# Refining a nanobody against ribosomal protein uS9

The target is small ribosomal subunit protein uS9 from Planctomycetia.

Target sequence: MVAPKKDTLTGEALGTGRRKTSVARVRVRAGSGKVTINGRDLLHYFPRIEDQRNVLDALDLTGQREAVDVNIRVAGGGLTGQSGACKMGLARALISHNGELFGPLRDNNFLTRDSRMKERKKYGLRGARRGVQFSKR

Starting nanobody, numbered sequentially rather than by an antibody scheme: QVQLVESGGGLVQAGDSLRLSCAASGRTFILDAMGWFRQAPGKERERVASIKLDSGYTDYADSVKGRFTISRDNAKRTLYLQMNTLKPEDTAVYYCAARDYDDEMYWGQGTQVTVSS

All structures and effects described here come from computational prediction of the binding interface, not from measurement.

## 1. Asp54Pro

The first round puts proline in place of the binder's Asp54, a CDR2 residue that grazes the target's Asn71. The replacement is predicted to weaken binding, so the starting design remains the reference. Proline makes no lasting target contact, and its rigid backbone may suit this loop poorly.

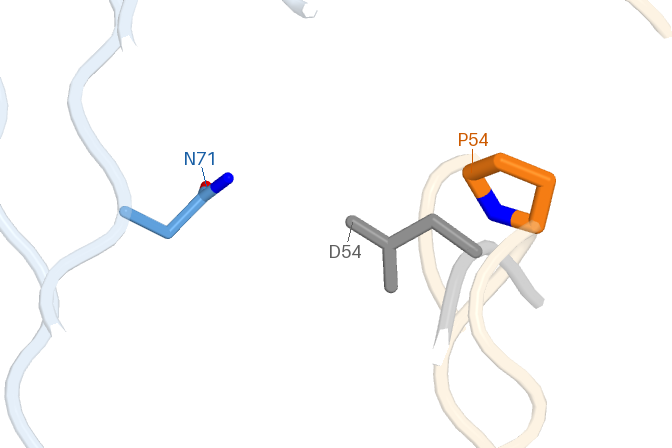
Asp54Pro near the target's Asn71, with the old side chain gray, the new one orange and target residues blue. Each close-up shows one of several predicted models, with close polar atoms joined by dashes; some don't hold up in repeat predictions, and the text doesn't count them.

## 2. Ser50Thr

The binder's Ser50, in CDR2, rests against the target's Leu9 and hydrogen-bonds to its backbone. With threonine here, predicted affinity is far lower, and the reference stays. The model cannot place the variant reliably, which suggests little room for even an added methyl group.

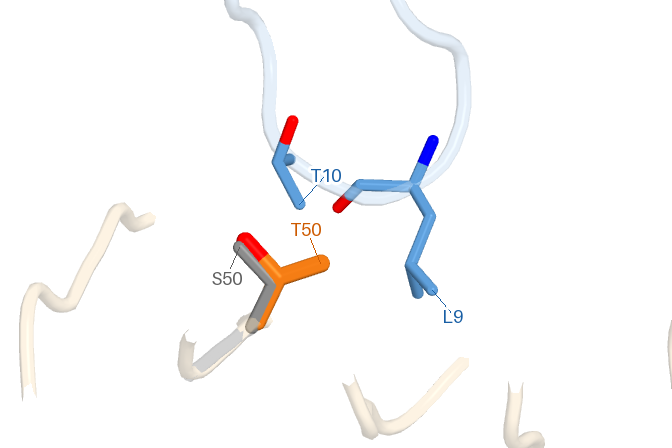
Ser50Thr laid onto the earlier pose, beside the target's Leu9 and Thr10.

## 3. Tyr57Glu, Asp59Thr and Arg99Ser

In CDR2, Tyr57 lies against the target's Arg29, and Asp59 brushes its Thr10 and Gly11. In CDR3, Arg99 forms a salt bridge with the target's Asp7 and touches its Leu9. The triple variant scores far below the reference and is dropped. No dependable pose emerges; losing the salt bridge or the aromatic contact could be responsible.

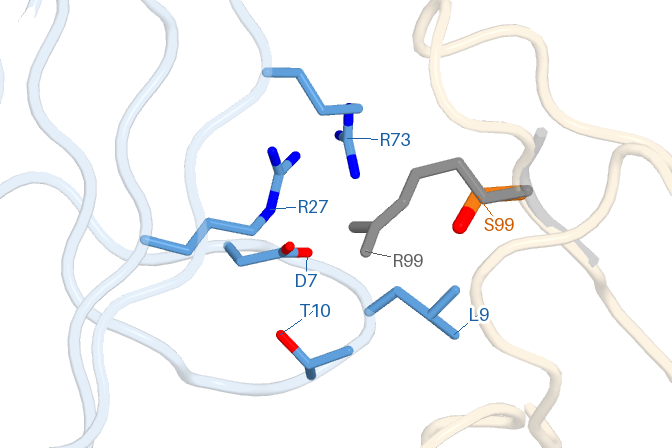
Arg99Ser laid onto the earlier pose, with target residues including Asp7, Leu9 and Arg27.

## 4. Asp32Glu, Lys52Asn and Tyr57Arg

Asp32 in CDR1 pairs with the target's Arg73, Lys52 in CDR2 pairs with its Glu12, and Tyr57 covers its Arg29. Replacing all three gives a much poorer predicted binder, which is set aside. Its pose is uncertain. Arginine at 57 might repel the target's Arg29, but the replacements cannot be judged separately.

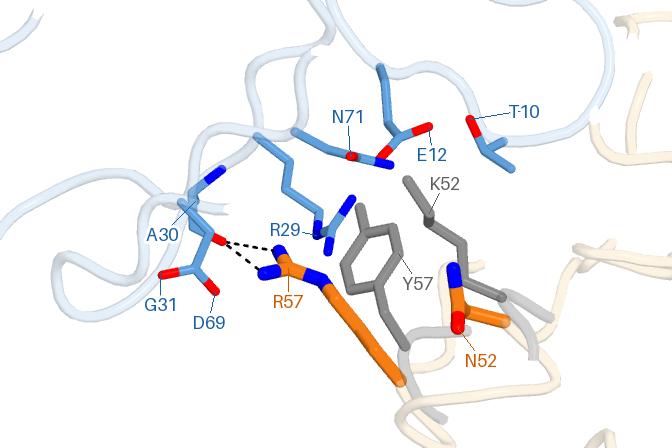
Tyr57Arg and Lys52Asn, with target residues including Glu12, Arg29 and Asn71.

## 5. Asp103Trp

Asp103 in CDR3 forms salt bridges with the target's Arg25 and Arg27. Tryptophan is predicted to strengthen binding, and this variant becomes the reference. The indole ring lies against the target's Leu14, Gly15 and Arg25, while the binder's Asp32 takes over the pairing with Arg27. Covering this strand surface is probably worth more than exposed salt bridges, which compete with water.

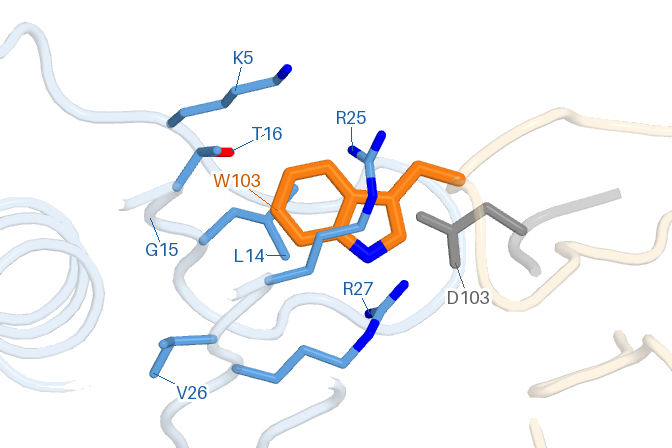
Asp103Trp among target residues including Leu14, Gly15, Arg25 and Arg27.

## 6. Tyr101Ile

Tyr101 in CDR3 leans on the target's Arg73 and hydrogen-bonds to it. The isoleucine variant is far less likely to bind, by the model, and is not kept. No reliable pose is found. Isoleucine has neither ring nor hydroxyl, and this reference may depend on them to hold Arg73.

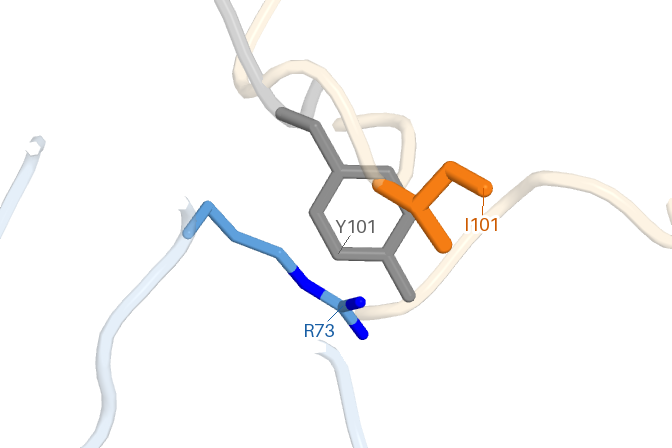
Tyr101Ile beside the target's Arg73.

## 7. Lys52Asn

The binder's Lys52 forms a salt bridge with the target's Glu12 but also lies near its positively charged Arg27. Asparagine, tried alone this time, scores above the reference and is carried forward.

Asn52 hydrogen-bonds to the target's Glu12 and Asn71. A neutral amide plausibly keeps the polar contact while relieving repulsion. The target's Arg73 also changes partners, losing its hydrogen bond to the binder's Tyr101 and gaining bonds to the CDR1 backbone at Phe29 and Leu31.

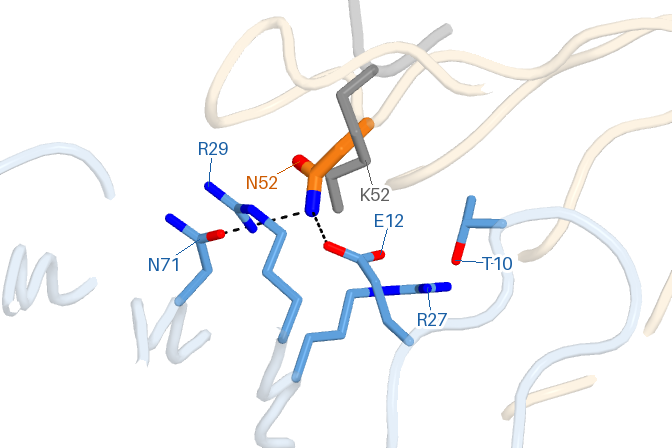
Lys52Asn with target residues including Glu12, Arg27 and Asn71.

## 8. Leu31Glu, Ala97Leu and Asp102Trp

Leu31 bonds through its backbone to the target's Arg73. In CDR3, Ala97 skims the target's Leu9, and Asp102 pairs with its Arg25. Predicted affinity falls sharply with these replacements, leaving the reference unchanged. The binder shifts: Trp102 lies against the target's Arg73, CDR1 loses contacts there, and the salt bridges from the binder's positions 32 and 102 disappear. The new pose apparently compensates poorly.

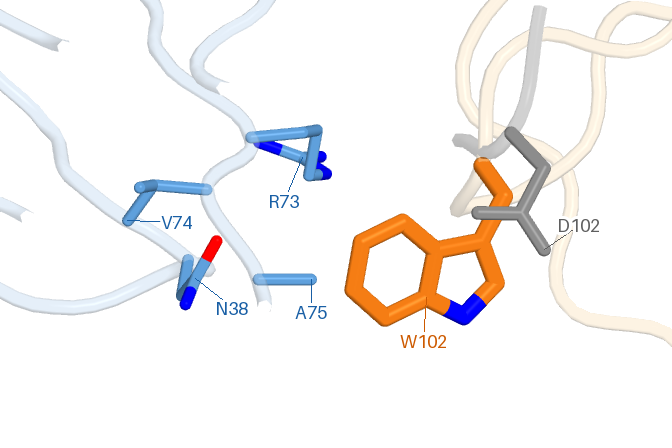
Asp102Trp, with the old binder laid onto the new pose, near target residues including Asn38 and Arg73.

## 9. Tyr101Ile

The binder's Tyr101 now touches the target's Arg25 and Arg73 and bonds to Arg25 through its backbone. Isoleucine leaves predicted binding about the same, and the reference stays. Ile101 keeps the backbone bond and the Arg73 contact. The contrast with round 6 may arise because CDR1 now holds Arg73, making tyrosine dispensable.

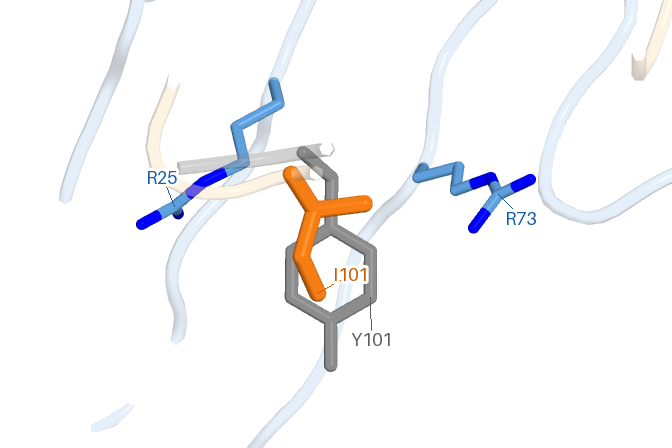
Tyr101Ile with the target's Arg25 and Arg73.

## 10. Asp59Thr, Ala98Phe and Glu104Lys

Asp59 brushes the target's Thr10; in CDR3, Ala98 grazes its Leu9 and Glu104 meets its Met1. The combination is a far poorer predicted binder and is discarded. The model finds no convincing pose. Bulk near Leu9 and added positive charge facing a basic target are both possible causes.

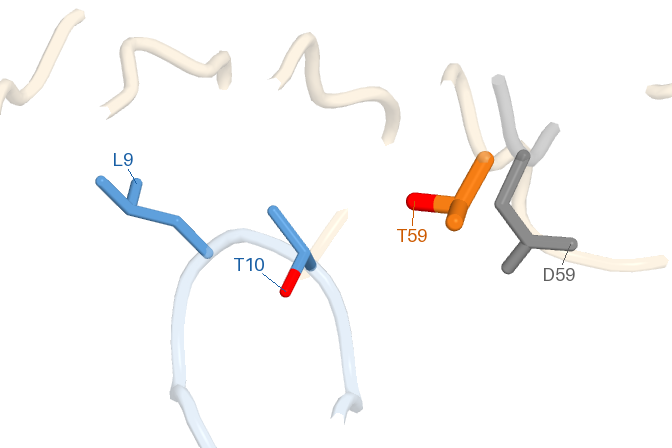
Asp59Thr near the target's Leu9 and Thr10.

## 11. Met34Glu

Met34 in CDR1 has only marginal contact with the target's Leu9. Glutamate scores level with the reference and is not adopted. It stays equally peripheral, and contacts gained by CDR3 may offset those CDR1 loses with the target's Arg73.

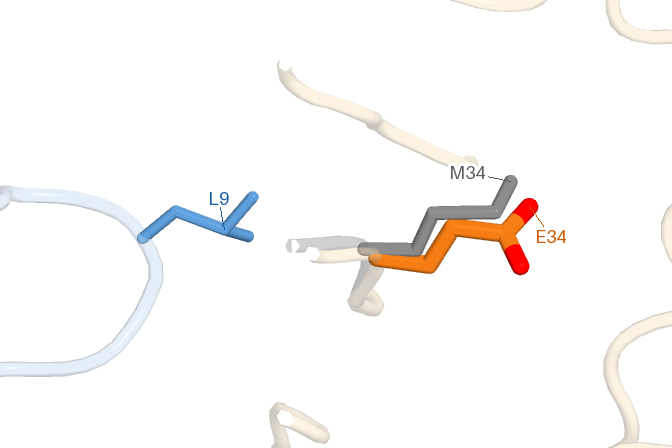
Met34Glu near the target's Leu9.

## 12. Arg99Gln, Tyr101Ile and Trp103Asp

Arg99 engages the target's Asp7 and Thr8, and Tyr101 its Arg25 and Arg73. Trp103 by now spans the target's Ala3, Pro4, Leu14, Arg25 and Arg27 and hydrogen-bonds to its Thr16. Together the replacements are predicted to weaken binding greatly, so the reference holds.

Gln99 reduces the salt bridge with the target's Asp7 to a hydrogen bond, and Asp103 trades broad coverage for a pairing with its Lys5. Given round 5, losing tryptophan likely contributes.

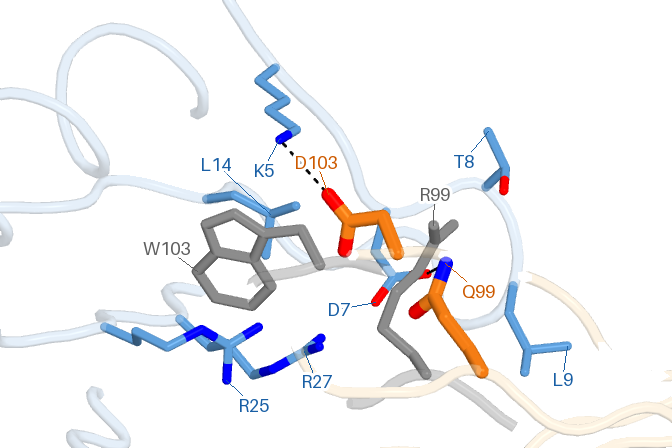
Trp103Asp and Arg99Gln, with target residues including Lys5, Asp7, Leu14 and Arg25.

## 13. Met34Tyr, Asn52Arg and Trp103Tyr

Met34 lies at the edge of the target's Leu9, Asn52 bonds to its Glu12 and Asn71, and Trp103 covers the patch around its Leu14. This variant scores far below the reference and is dropped. Arg52 pairs with the target's Glu12 but approaches its Arg27 and Arg29, while Tyr103 engages only Arg27. Renewed repulsion and reduced coverage could both matter.

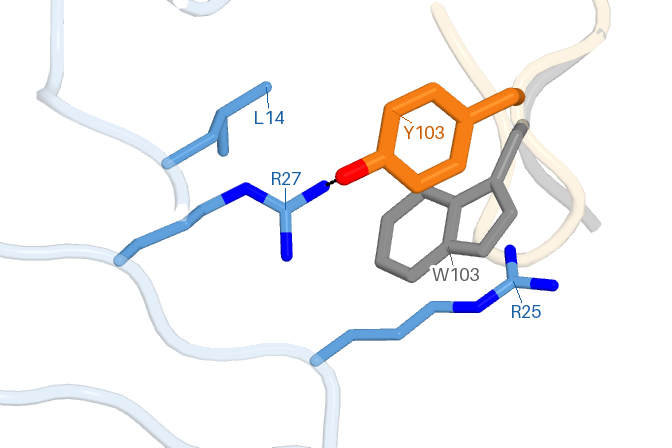
Trp103Tyr, with the old binder laid onto the new pose, near the target's Leu14, Arg25 and Arg27.

## 14. Ala33Ser, Ser50Phe and Asp54Glu

Ala33 in CDR1 lightly contacts the target's Asp7, Leu9, Thr10 and Arg27. Ser50 bonds to the target's Leu9 backbone, and Asp54 now pairs with its Arg73. By the model, the variant is much less likely to bind, and it is not retained. Its placement is unresolved. Crowding by Phe50 would agree with round 2, although it is not isolated here.

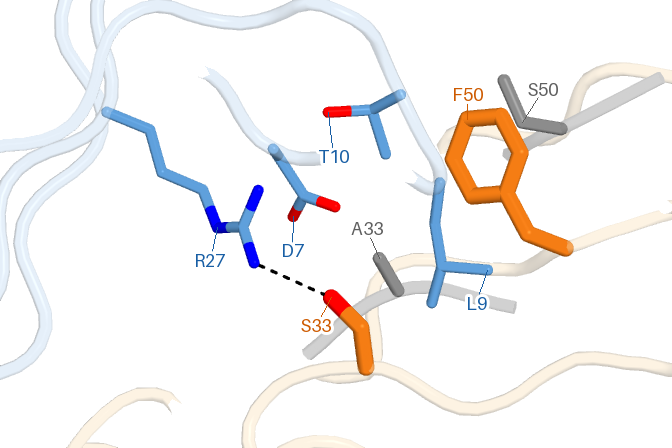
Ser50Phe and Ala33Ser, with the target's Asp7, Leu9, Thr10 and Arg27.

## 15. Phe29Ser

Phe29 in CDR1 reaches the target's Arg73 through a backbone hydrogen bond. With serine, predicted affinity is essentially unchanged, and the reference stays. The bond survives, as expected for an interaction that does not use the side chain.

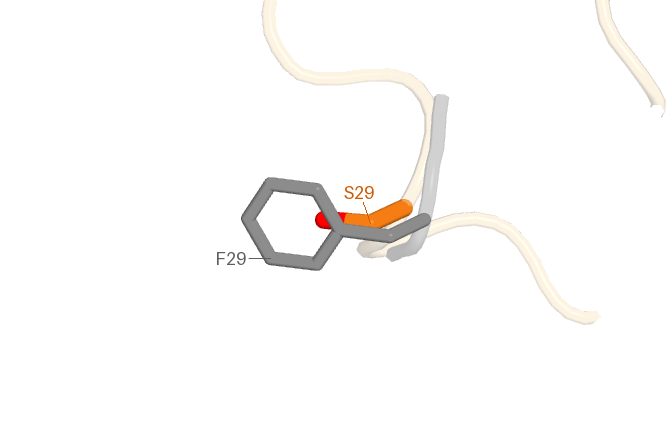
Phe29Ser, with no target residue close enough to be drawn.

## 16. Phe29Ser, Ser55Thr and Tyr101Ile

Ser55 in CDR2 hydrogen-bonds to the target's Arg29, while Phe29 and Tyr101 bond through their backbones to its Arg73 and Arg25, respectively. The triple variant is a better predicted binder and becomes the reference.

Both backbone bonds persist, and Thr55 settles against the target's Asn71. The other two replacements were neutral individually on the same reference, so this new contact may help. However, Ser55Thr is never tested alone, and the gain could require the combination.

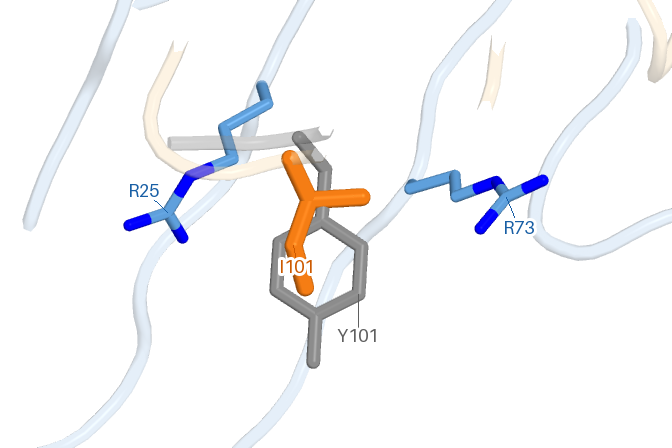
Tyr101Ile, one of this round's replacements, with the target's Arg25 and Arg73.

## 17. Asp59Tyr

The binder's Asp59 still only brushes the target's Thr10. Tyrosine makes no appreciable difference to predicted binding and is not kept. The framework's Arg47 gains a hydrogen bond to the target's Thr10 backbone, but Tyr59 itself remains peripheral.

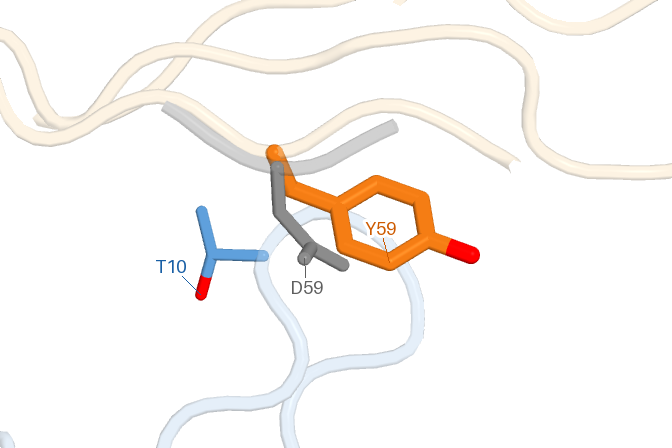
Asp59Tyr near the target's Thr10.

## The resulting design

The best design is the reference from round 16, carrying Phe29Ser, Lys52Asn, Ser55Thr, Tyr101Ile and Asp103Trp. Its predicted affinity is far higher than that of the starting nanobody, and its interface is modelled with confidence.

Final sequence: QVQLVESGGGLVQAGDSLRLSCAASGRTSILDAMGWFRQAPGKERERVASINLDTGYTDYADSVKGRFTISRDNAKRTLYLQMNTLKPEDTAVYYCAARDIDWEMYWGQGTQVTVSS

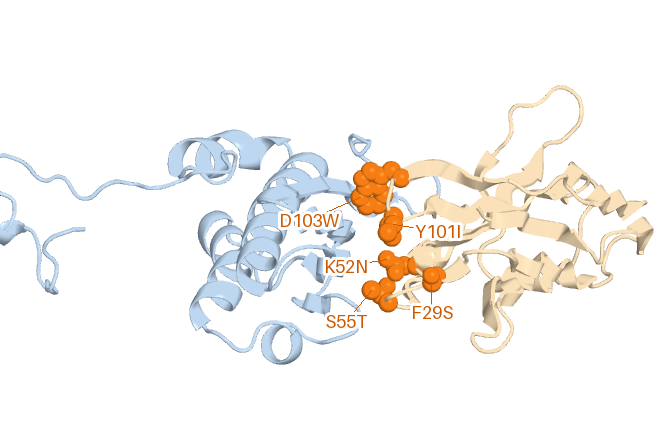
The final complex, with the target pale blue, the binder pale orange and side chains that differ from the start as orange spheres.

## What this target wants from a binder

The predictions favor a close fit around the target's Leu9, supplied by the binder's Phe37, Arg47, Met105 and a small serine at 50, with Arg99 pairing with the target's neighboring Asp7. On the strands, they favor tryptophan at binder position 103, covering the target's Leu14 and Arg25, and neutral asparagine at 52, bonding to its Glu12 and Asn71.

In the preferred model, the binder's Asp32, Asp54 and Asp102 meet the target's Arg27, Arg73 and Arg25, respectively, while the binder's Tyr57 and Thr55 lie against the target's Arg29 and Asn71. Binder positions 29, 31 and 101 contribute backbone bonds, and isoleucine at 101 is tolerated in the designs where CDR1 holds the target's Arg73. Positions 34 and 59 show little preference in the single replacements tried.

The predictions argue against a larger side chain at binder position 50, proline at 54, positive charge at 52, and giving up the tryptophan at 103.